# Side-chain choices in a minibinder against GroES

The target is the co-chaperonin GroES from Thermodesulfovibrio yellowstonii, the partner of the protein-folding chaperonin GroEL. The binding site combines charged loops, a short acidic helix and strands that offer several hydrophobic side chains.

Target sequence: MKIKPLKDRVVVKFSSEELEKTPGGIYVPDVAKEKPQKGTVVEIGSEVKEVKVGDTVLFDKYAGSKIKVDDVEYLIIKEEEILGIVEK

The binder has 82 residues and meets this site mainly through two helices and the loop and strand between them.

Starting binder sequence: SSKRTKIAKKAIKKIPGYIEAYKKAKAAGDPTTTVTTPTGTTLTAAELKEQLEQRKRFAKLNAKRGVPGAKKAYKEIKELLS

Here is the predicted structure of the unmutated complex.
Amino acid sequence: MKIKPLKDRVVVKFSSEELEKTPGGIYVPDVAKEKPQKGTVVEIGSEVKEVKVGDTVLFDKYAGSKIKVDDVEYLIIKEEEILGIVEK
Amino acid sequence: SSKRTKIAKKAIKKIPGYIEAYKKAKAAGDPTTTVTTPTGTTLTAAELKEQLEQRKRFAKLNAKRGVPGAKKAYKEIKELLS
């Protein structure tokens, strides 16, 4: 199933880069809790002007609405909640 | 400027609005009270603090890149959250 966002909304798939276990154990460093939210744009609304499908973007924590489709989590956010585009 | 710089400038310009939302949420004195952010999301003071921590790191990076207003925004958030 595809989600087509309206207006200025963007559908983002969370980065699949998970917190890896450190060589020293199973503890997650506190710094990992403060990572910027990052994901890949998979759909854009008709009024979206500055990002495109395939871009990796940084966006506001707590932004938007989560939706799960076929066990994959997506986020629907406003374009203005995007902080920047990540260069490869 | 490039698209990346334009997006970054817009994000930096929103920071005063997040600061004001955070101050309003804290002034309520109730940790469950929410306020509306510049993008229309409703958040508690604790959630706004986390967004401001994120935006502080973002502003610091963009200050090193010479983005106008980024250094000032970084310092304002740092002072607010210290």
């Amino acid at each position: 199933m595809k989600i087509k966002p309206l207006k200025d909304r963007v559908v983002v798939k969370f980065s699949s880069e998970e917190l890896e276990k450190t060589p020293g154990g199973i503890y997650v460093p506190d710094v990992a809790k403060e990572k910027p939210q990052k994901g890949t744009v998979v759909e854009i609304g008709s009024e979206v002007k500055e990002v495109k499908v395939g871009d990796t973007v940084l966006f506001d924590k707590y932004a938007g609405s989560k939706i799960k489709v076929d066990d994959v989590e997506y986020l629907i956010i406003k374009e203005e909640e995007i902080l920047g585009i990540v260069e490869k | 400027s490039s698209k990346r710089t334009k997006i970054a400038k817009k994000a930096i310009k929103k920071i005063p609005g997040y600061i004001e939302a955070y101050k309003k949420a804290k002034a309520a004195g109730d940790p469950t009270t929410t306020v509306t952010t510049p993008t229309g999301t409703t958040l508690t003071a604790a959630e706004l603090k986390e967004q401001l921590e994120q935006r502080k790191r973002f502003a610091k990076l963009n200050a090193k890149r010479g983005v106008p207003g980024a250094k000032k925004a970084y310092k304002e958030i740092k002072e607010l959250l210290s």

All structures and binding effects described here are computed, and none is an experimental measurement. Each mutant is compared with the baseline, the best design up to that point.

## Helix 2 and the target's loops

E47M replaces binder Glu47, which rests against target Tyr62. The substitution is predicted to be neutral, and the baseline stays. Methionine lies against the same ring, suggesting that this contact needs the side chain's carbon atoms more than its charge.

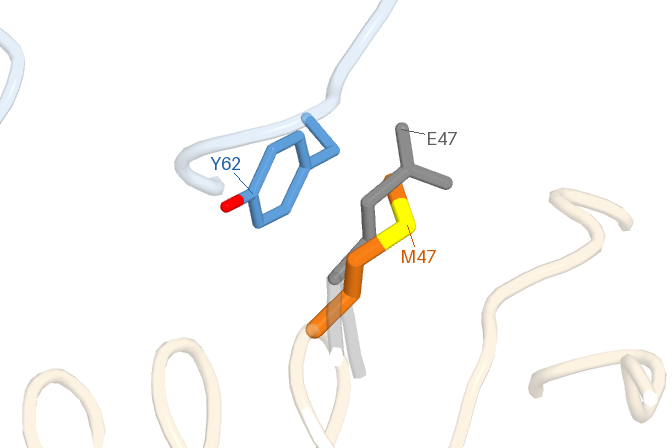
E47M beside target Tyr62, with the old side chain in gray, the new one in orange and target residues in blue. The close-ups each come from a single predicted structure, whose polar contacts are dashed; the text follows the consensus of the predictions, so the two can differ.

One turn along, binder Gln51 touches target Asp60 and Lys61 and hydrogen-bonds to the Lys61 backbone. Q51Y is expected to hurt badly and is dropped. The model cannot place this mutant reliably, so its contacts are unknown. A rigid aromatic ring may be too bulky so close to the target's main chain.

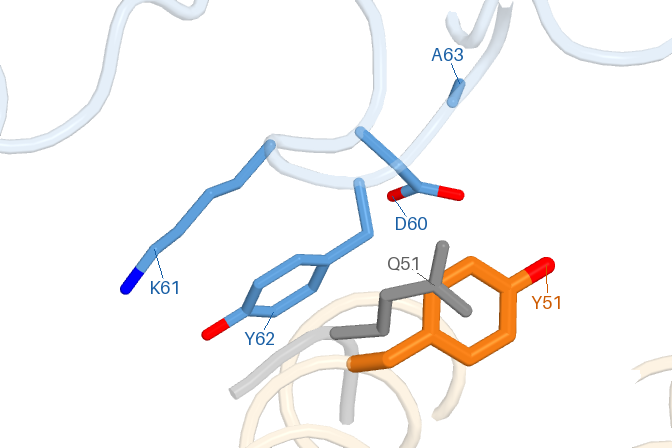
Q51Y with target Asp60, Lys61, Tyr62 and Ala63.

R57W changes binder Arg57, which lies against target Glu34 and forms a salt bridge with it. This mutant is expected to enhance affinity and becomes the baseline. Tryptophan spreads across target Glu34, Lys35 and Pro36, and binder Gln54 gains contacts with the same loop while giving up others. The broad indole ring probably gains more by covering the proline and the lysine's carbon chain than an exposed ion pair provided.

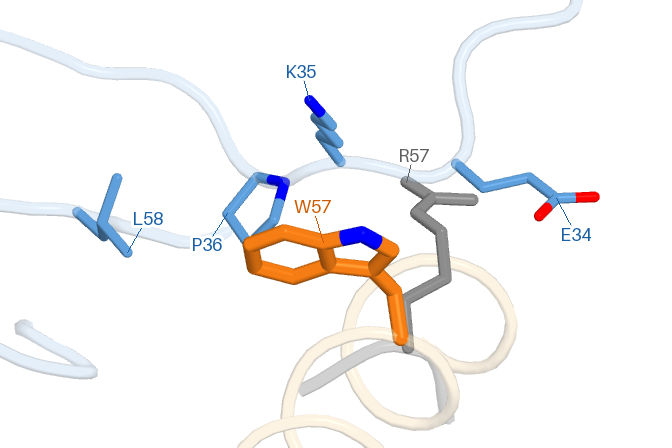
R57W with target Glu34, Lys35, Pro36 and Leu58.

## Around target Leu83, Asp60 and Pro36

In helix 1, binder Ala11 sits against target Leu83. A11M is predicted to be deleterious, so alanine stays. No dependable binding geometry emerges for the mutant, but one possibility is that a methyl group lets the helix approach more closely than methionine allows.

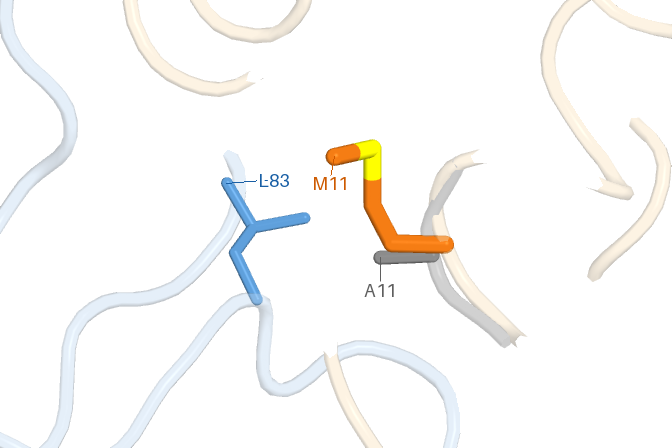
A11M beside target Leu83.

Q51S shortens binder Gln51, which in this baseline touches target Asp60 and hydrogen-bonds to the Lys61 backbone. It is expected to help, and it is carried forward with R57W. The serine hydroxyl hydrogen-bonds to target Asp60, although binder Thr39 and Thr41 lose their hydrogen bonds to target Glu81. Together with the tyrosine result, this suggests a tight space that suits a small polar group.

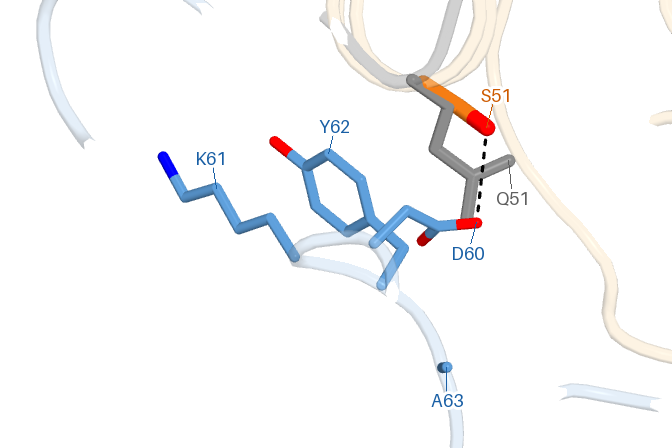
Q51S with target Asp60, Lys61, Tyr62 and Ala63.

Binder Trp57 now covers target Lys35 and Pro36, and W57D exchanges it for a short acid. Affinity is expected to fall sharply, so tryptophan is retained. Aspartate forms a salt bridge with target Lys33 but leaves the packing surface behind. As with arginine, an ion pair seems a poor substitute for covering the loop.

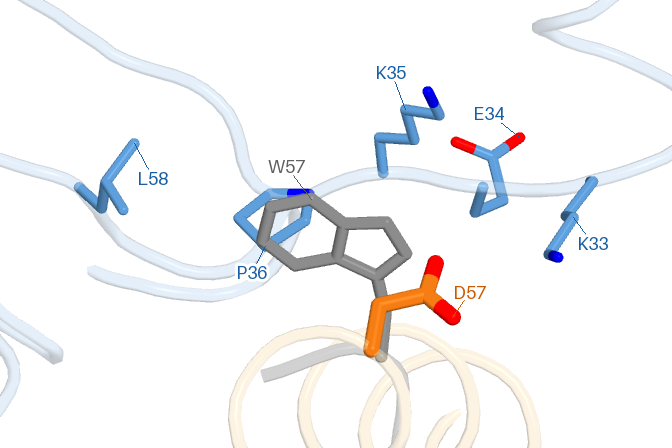
W57D with target Lys33, Glu34, Lys35, Pro36 and Leu58.

## The helices and the target's acidic side chains

K6Y alters binder Lys6, a helix 1 residue that forms a salt bridge with target Glu50. The predicted effect is neutral, and the substitution is not kept. Tyrosine leans on the same glutamate, so either packing makes up for the lost charge pair or neither contributes much.

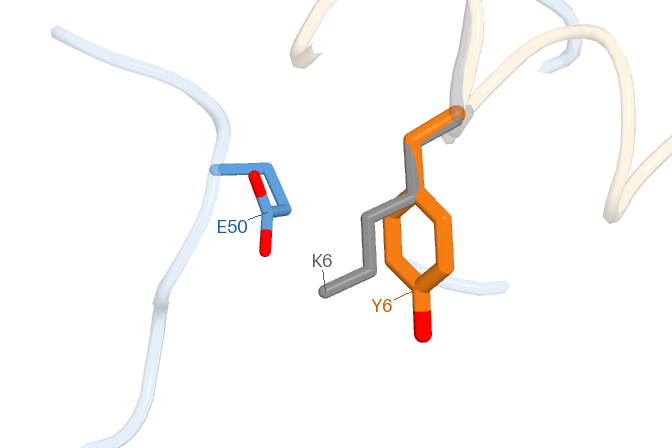
K6Y beside target Glu50.

R55Y makes a similar exchange in helix 2, where binder Arg55 pairs with target Asp60. It is expected to reduce affinity and is set aside. Tyrosine contacts target Leu83 instead, and hydrogen bonds gained elsewhere apparently do not make up for the lost salt bridge. Comparison with binder Lys6 suggests that salt bridges differ in value according to where they sit.

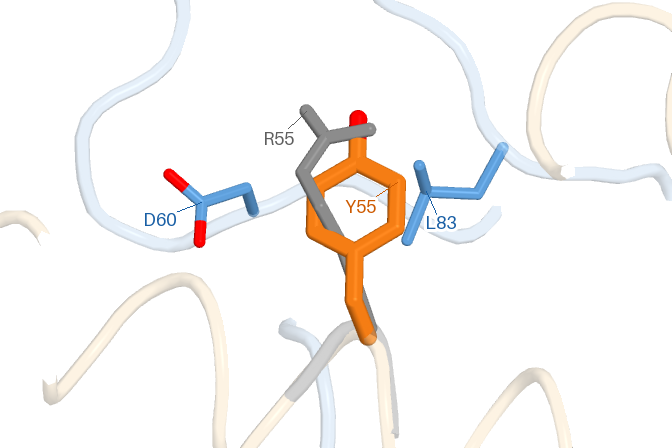
R55Y with target Asp60 and Leu83.

Binder Glu53 touches target Glu34, bringing two negative charges close together. E53H is predicted to make little difference, leaving the baseline as it is. Histidine keeps the contact without the like charge. The repulsion was probably mild, as it often is when water screens the charges.

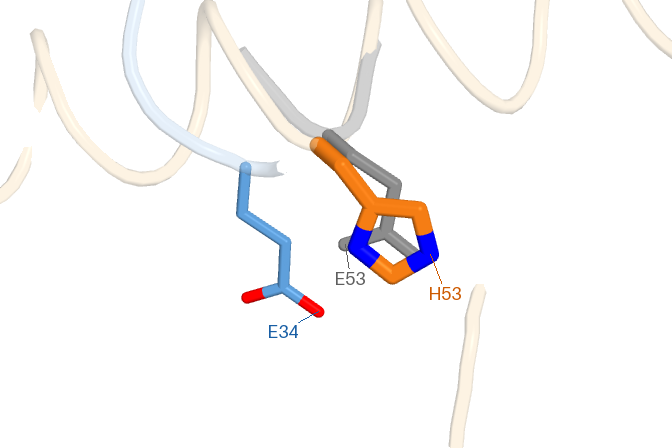
E53H beside target Glu34.

## Target Pro36 and the edges of the site

W57Y puts a smaller aromatic ring in place of binder Trp57, on target Lys35 and Pro36. This is expected to hurt, and the baseline keeps tryptophan. Tyrosine reaches both of the same residues, so the contact partners alone do not explain the loss. Its single ring presumably covers them less fully.

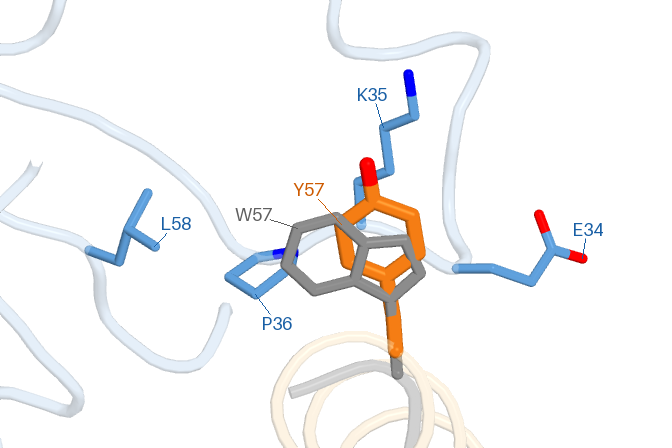
W57Y with target Glu34, Lys35, Pro36 and Leu58.

Near the binder's N-terminus, Arg4 lies against target Ile85 and Glu87, forming a salt bridge with the latter. The charge reversal R4E is predicted to be neutral and is not adopted. Glutamate touches both residues, even though it puts an acid next to an acid. Such tolerance suggests a mobile edge where charge matters little.

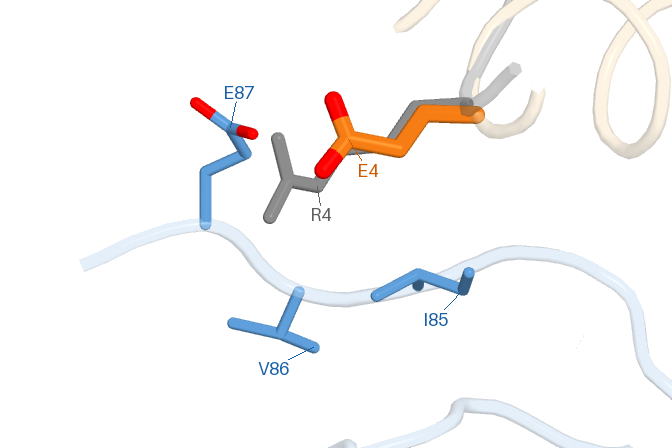
R4E with target Ile85, Val86 and Glu87.

## Facing the target's acidic helix

K14N shortens binder Lys14, which only grazes target Glu80 from helix 1. Affinity is expected to stay about the same, and lysine remains. Asparagine makes no lasting contact with the target, but there was probably little to lose.

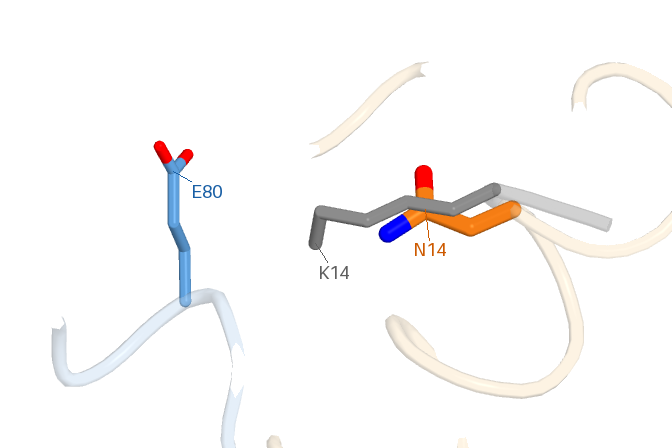
K14N near target Glu80.

Binder Thr39, in a loop, nestles against target Glu80 and Glu81 while its backbone hydrogen-bonds to target Lys78. T39R is predicted to be strongly deleterious and is discarded. Arginine forms a salt bridge with target Glu81, touches Ala63 and hydrogen-bonds to the Tyr62 backbone, but this position loses its contacts with Lys78 and Glu80. The close fit of a compact residue seems to matter more here than complementary charge.

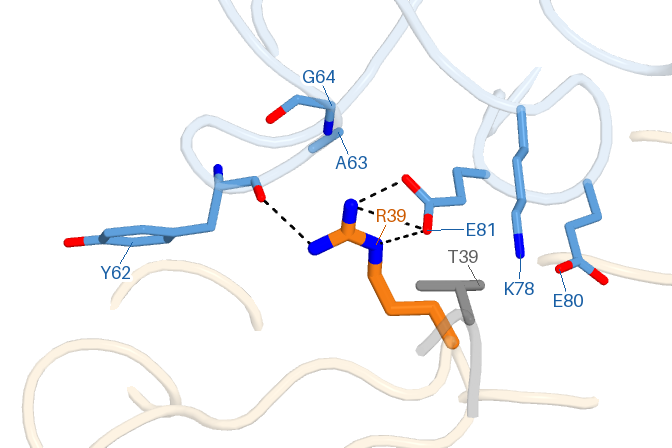
T39R with target Tyr62, Ala63, Lys78, Glu80 and Glu81.

## Along the binding face of helix 2

W57V places a small branched side chain where binder Trp57 spans target Lys35 and Pro36. The mutant is expected to reduce affinity, so the baseline holds. Valine reaches only the proline. Hydrophobic character alone appears insufficient, and the variants at this position together point to a need for broad coverage.

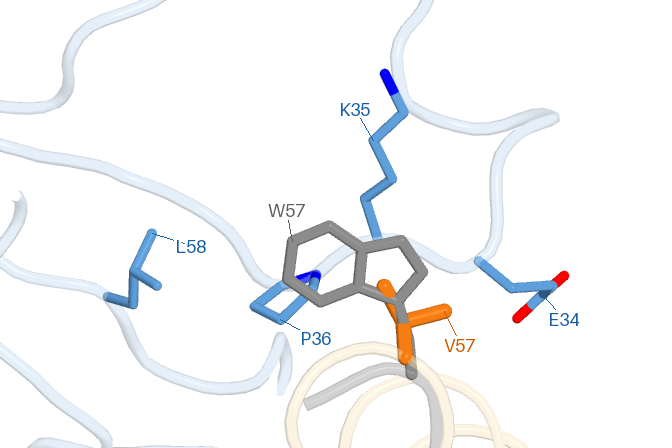
W57V with target Glu34, Lys35, Pro36 and Leu58.

E53R reverses the charge of binder Glu53, which sits against target Glu34. The prediction is again neutral for this position, and glutamate stays. Arginine only brushes the target acid and forms no salt bridge. Since acidic, basic and histidine side chains fare alike, this position probably contributes little.

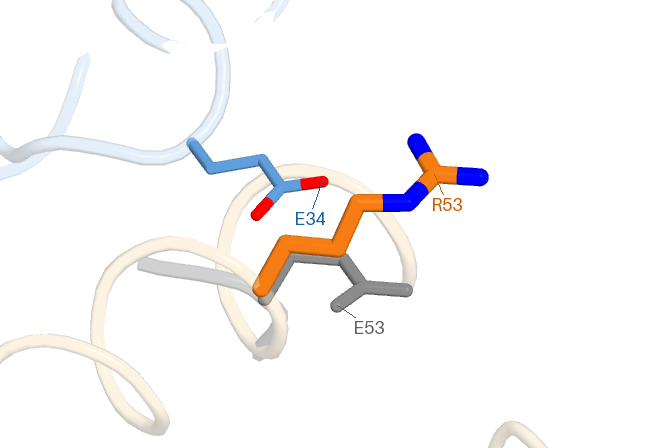
E53R beside target Glu34.

Binder Ser51 hydrogen-bonds to target Asp60, and S51R replaces it with a long basic side chain. This is expected to hurt greatly and is not carried forward. Arginine touches target Asp60, hydrogen-bonds to the Lys61 and Tyr62 backbone and pairs with Glu81. However, binder Leu43 loses its packing against target Tyr62, and binder Glu50 loses its hydrogen bond to it. A large residue here likely disturbs its neighbors, consistent with serine outperforming glutamine and tyrosine faring poorly.

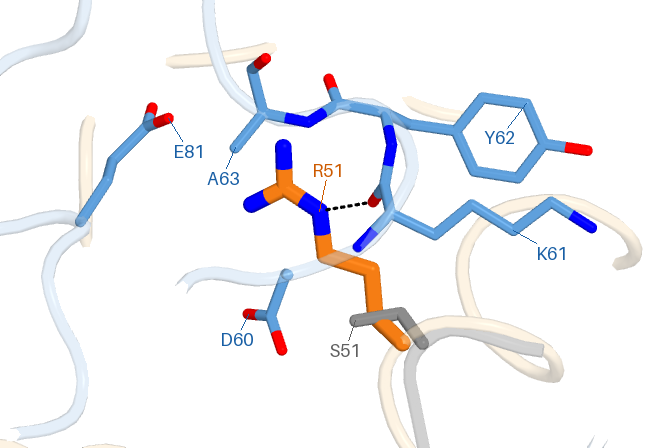
S51R with target Asp60, Lys61, Tyr62, Ala63 and Glu81.

## The target's strands and its Glu50 loop

F58A removes the ring of binder Phe58, which contacts target Leu58, Leu83 and Gly84 from helix 2. It is predicted to be slightly beneficial and joins the baseline. Alanine keeps only the Leu83 contact, while binder Ile7 leaves target Ile85 and gains Val51 and Glu79. The smaller side chain may let the binder settle differently, although so small a gain supports only a tentative explanation.

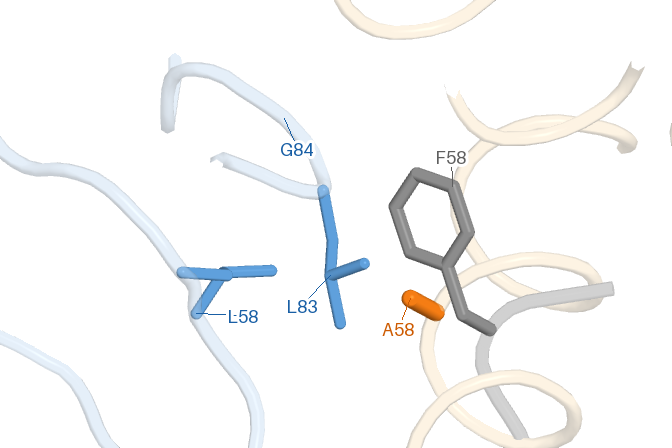
F58A with target Leu58, Leu83 and Gly84.

In this baseline, binder Lys6 hydrogen-bonds to target Glu50 through its backbone. K6T is expected neither to help nor to hurt, and lysine is kept. Threonine makes the same bond, which needs no particular side chain. This fits the earlier tolerance of tyrosine here.

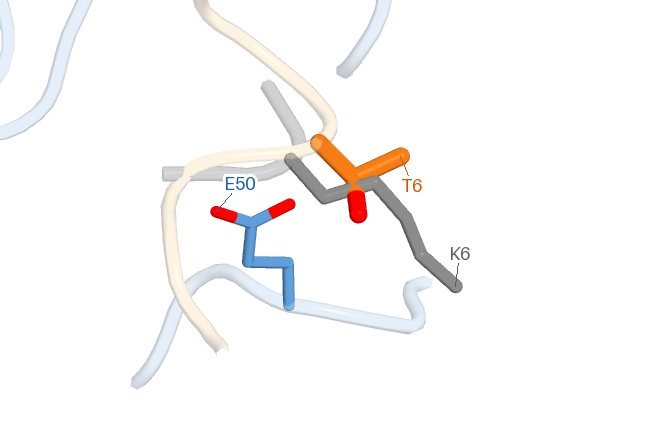
K6T beside target Glu50.

## The whole interface

The best design overall is R57W+Q51S+F58A. It is predicted to bind far better than the starting design, with moderate confidence in the modelled interface.

Final binder sequence: SSKRTKIAKKAIKKIPGYIEAYKKAKAAGDPTTTVTTPTGTTLTAAELKESLEQRKWAAKLNAKRGVPGAKKAYKEIKELLS

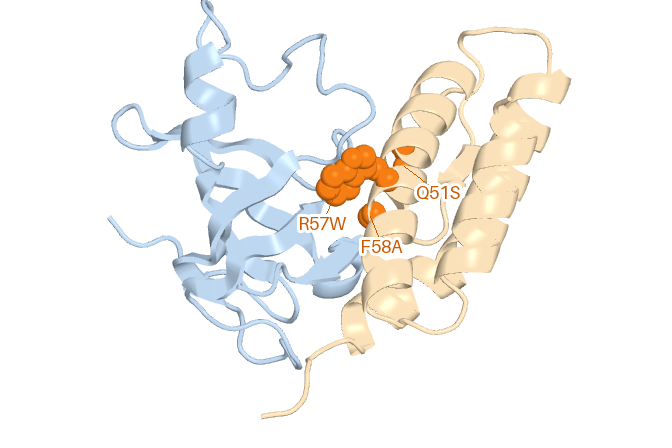
The final complex, with the target in pale blue, the binder in pale orange and the side chains changed by R57W+Q51S+F58A as orange spheres.

The predictions favor an interface built around binder helix 2. Position 57 does best with tryptophan, broad enough to cover target Lys35 and Pro36. Target Asp60 is best met by a small hydrogen-bonding residue at binder position 51 and an arginine at 55. Against target Leu83, alanine is preferred to methionine at binder position 11 and, slightly, to phenylalanine at 58. In the binder's loop, compact Thr39 suits target Lys78, Glu80 and Glu81.

Binder positions 4, 6, 14, 47 and 53 tolerate the substitutions tried but show no predicted gain. The changes to avoid are bulky residues at binder positions 11, 39 and 51, a smaller side chain at 57, and loss of the salt bridge at 55. On this charged surface, the predictions do not favor a new ion pair that comes at the cost of a close fit.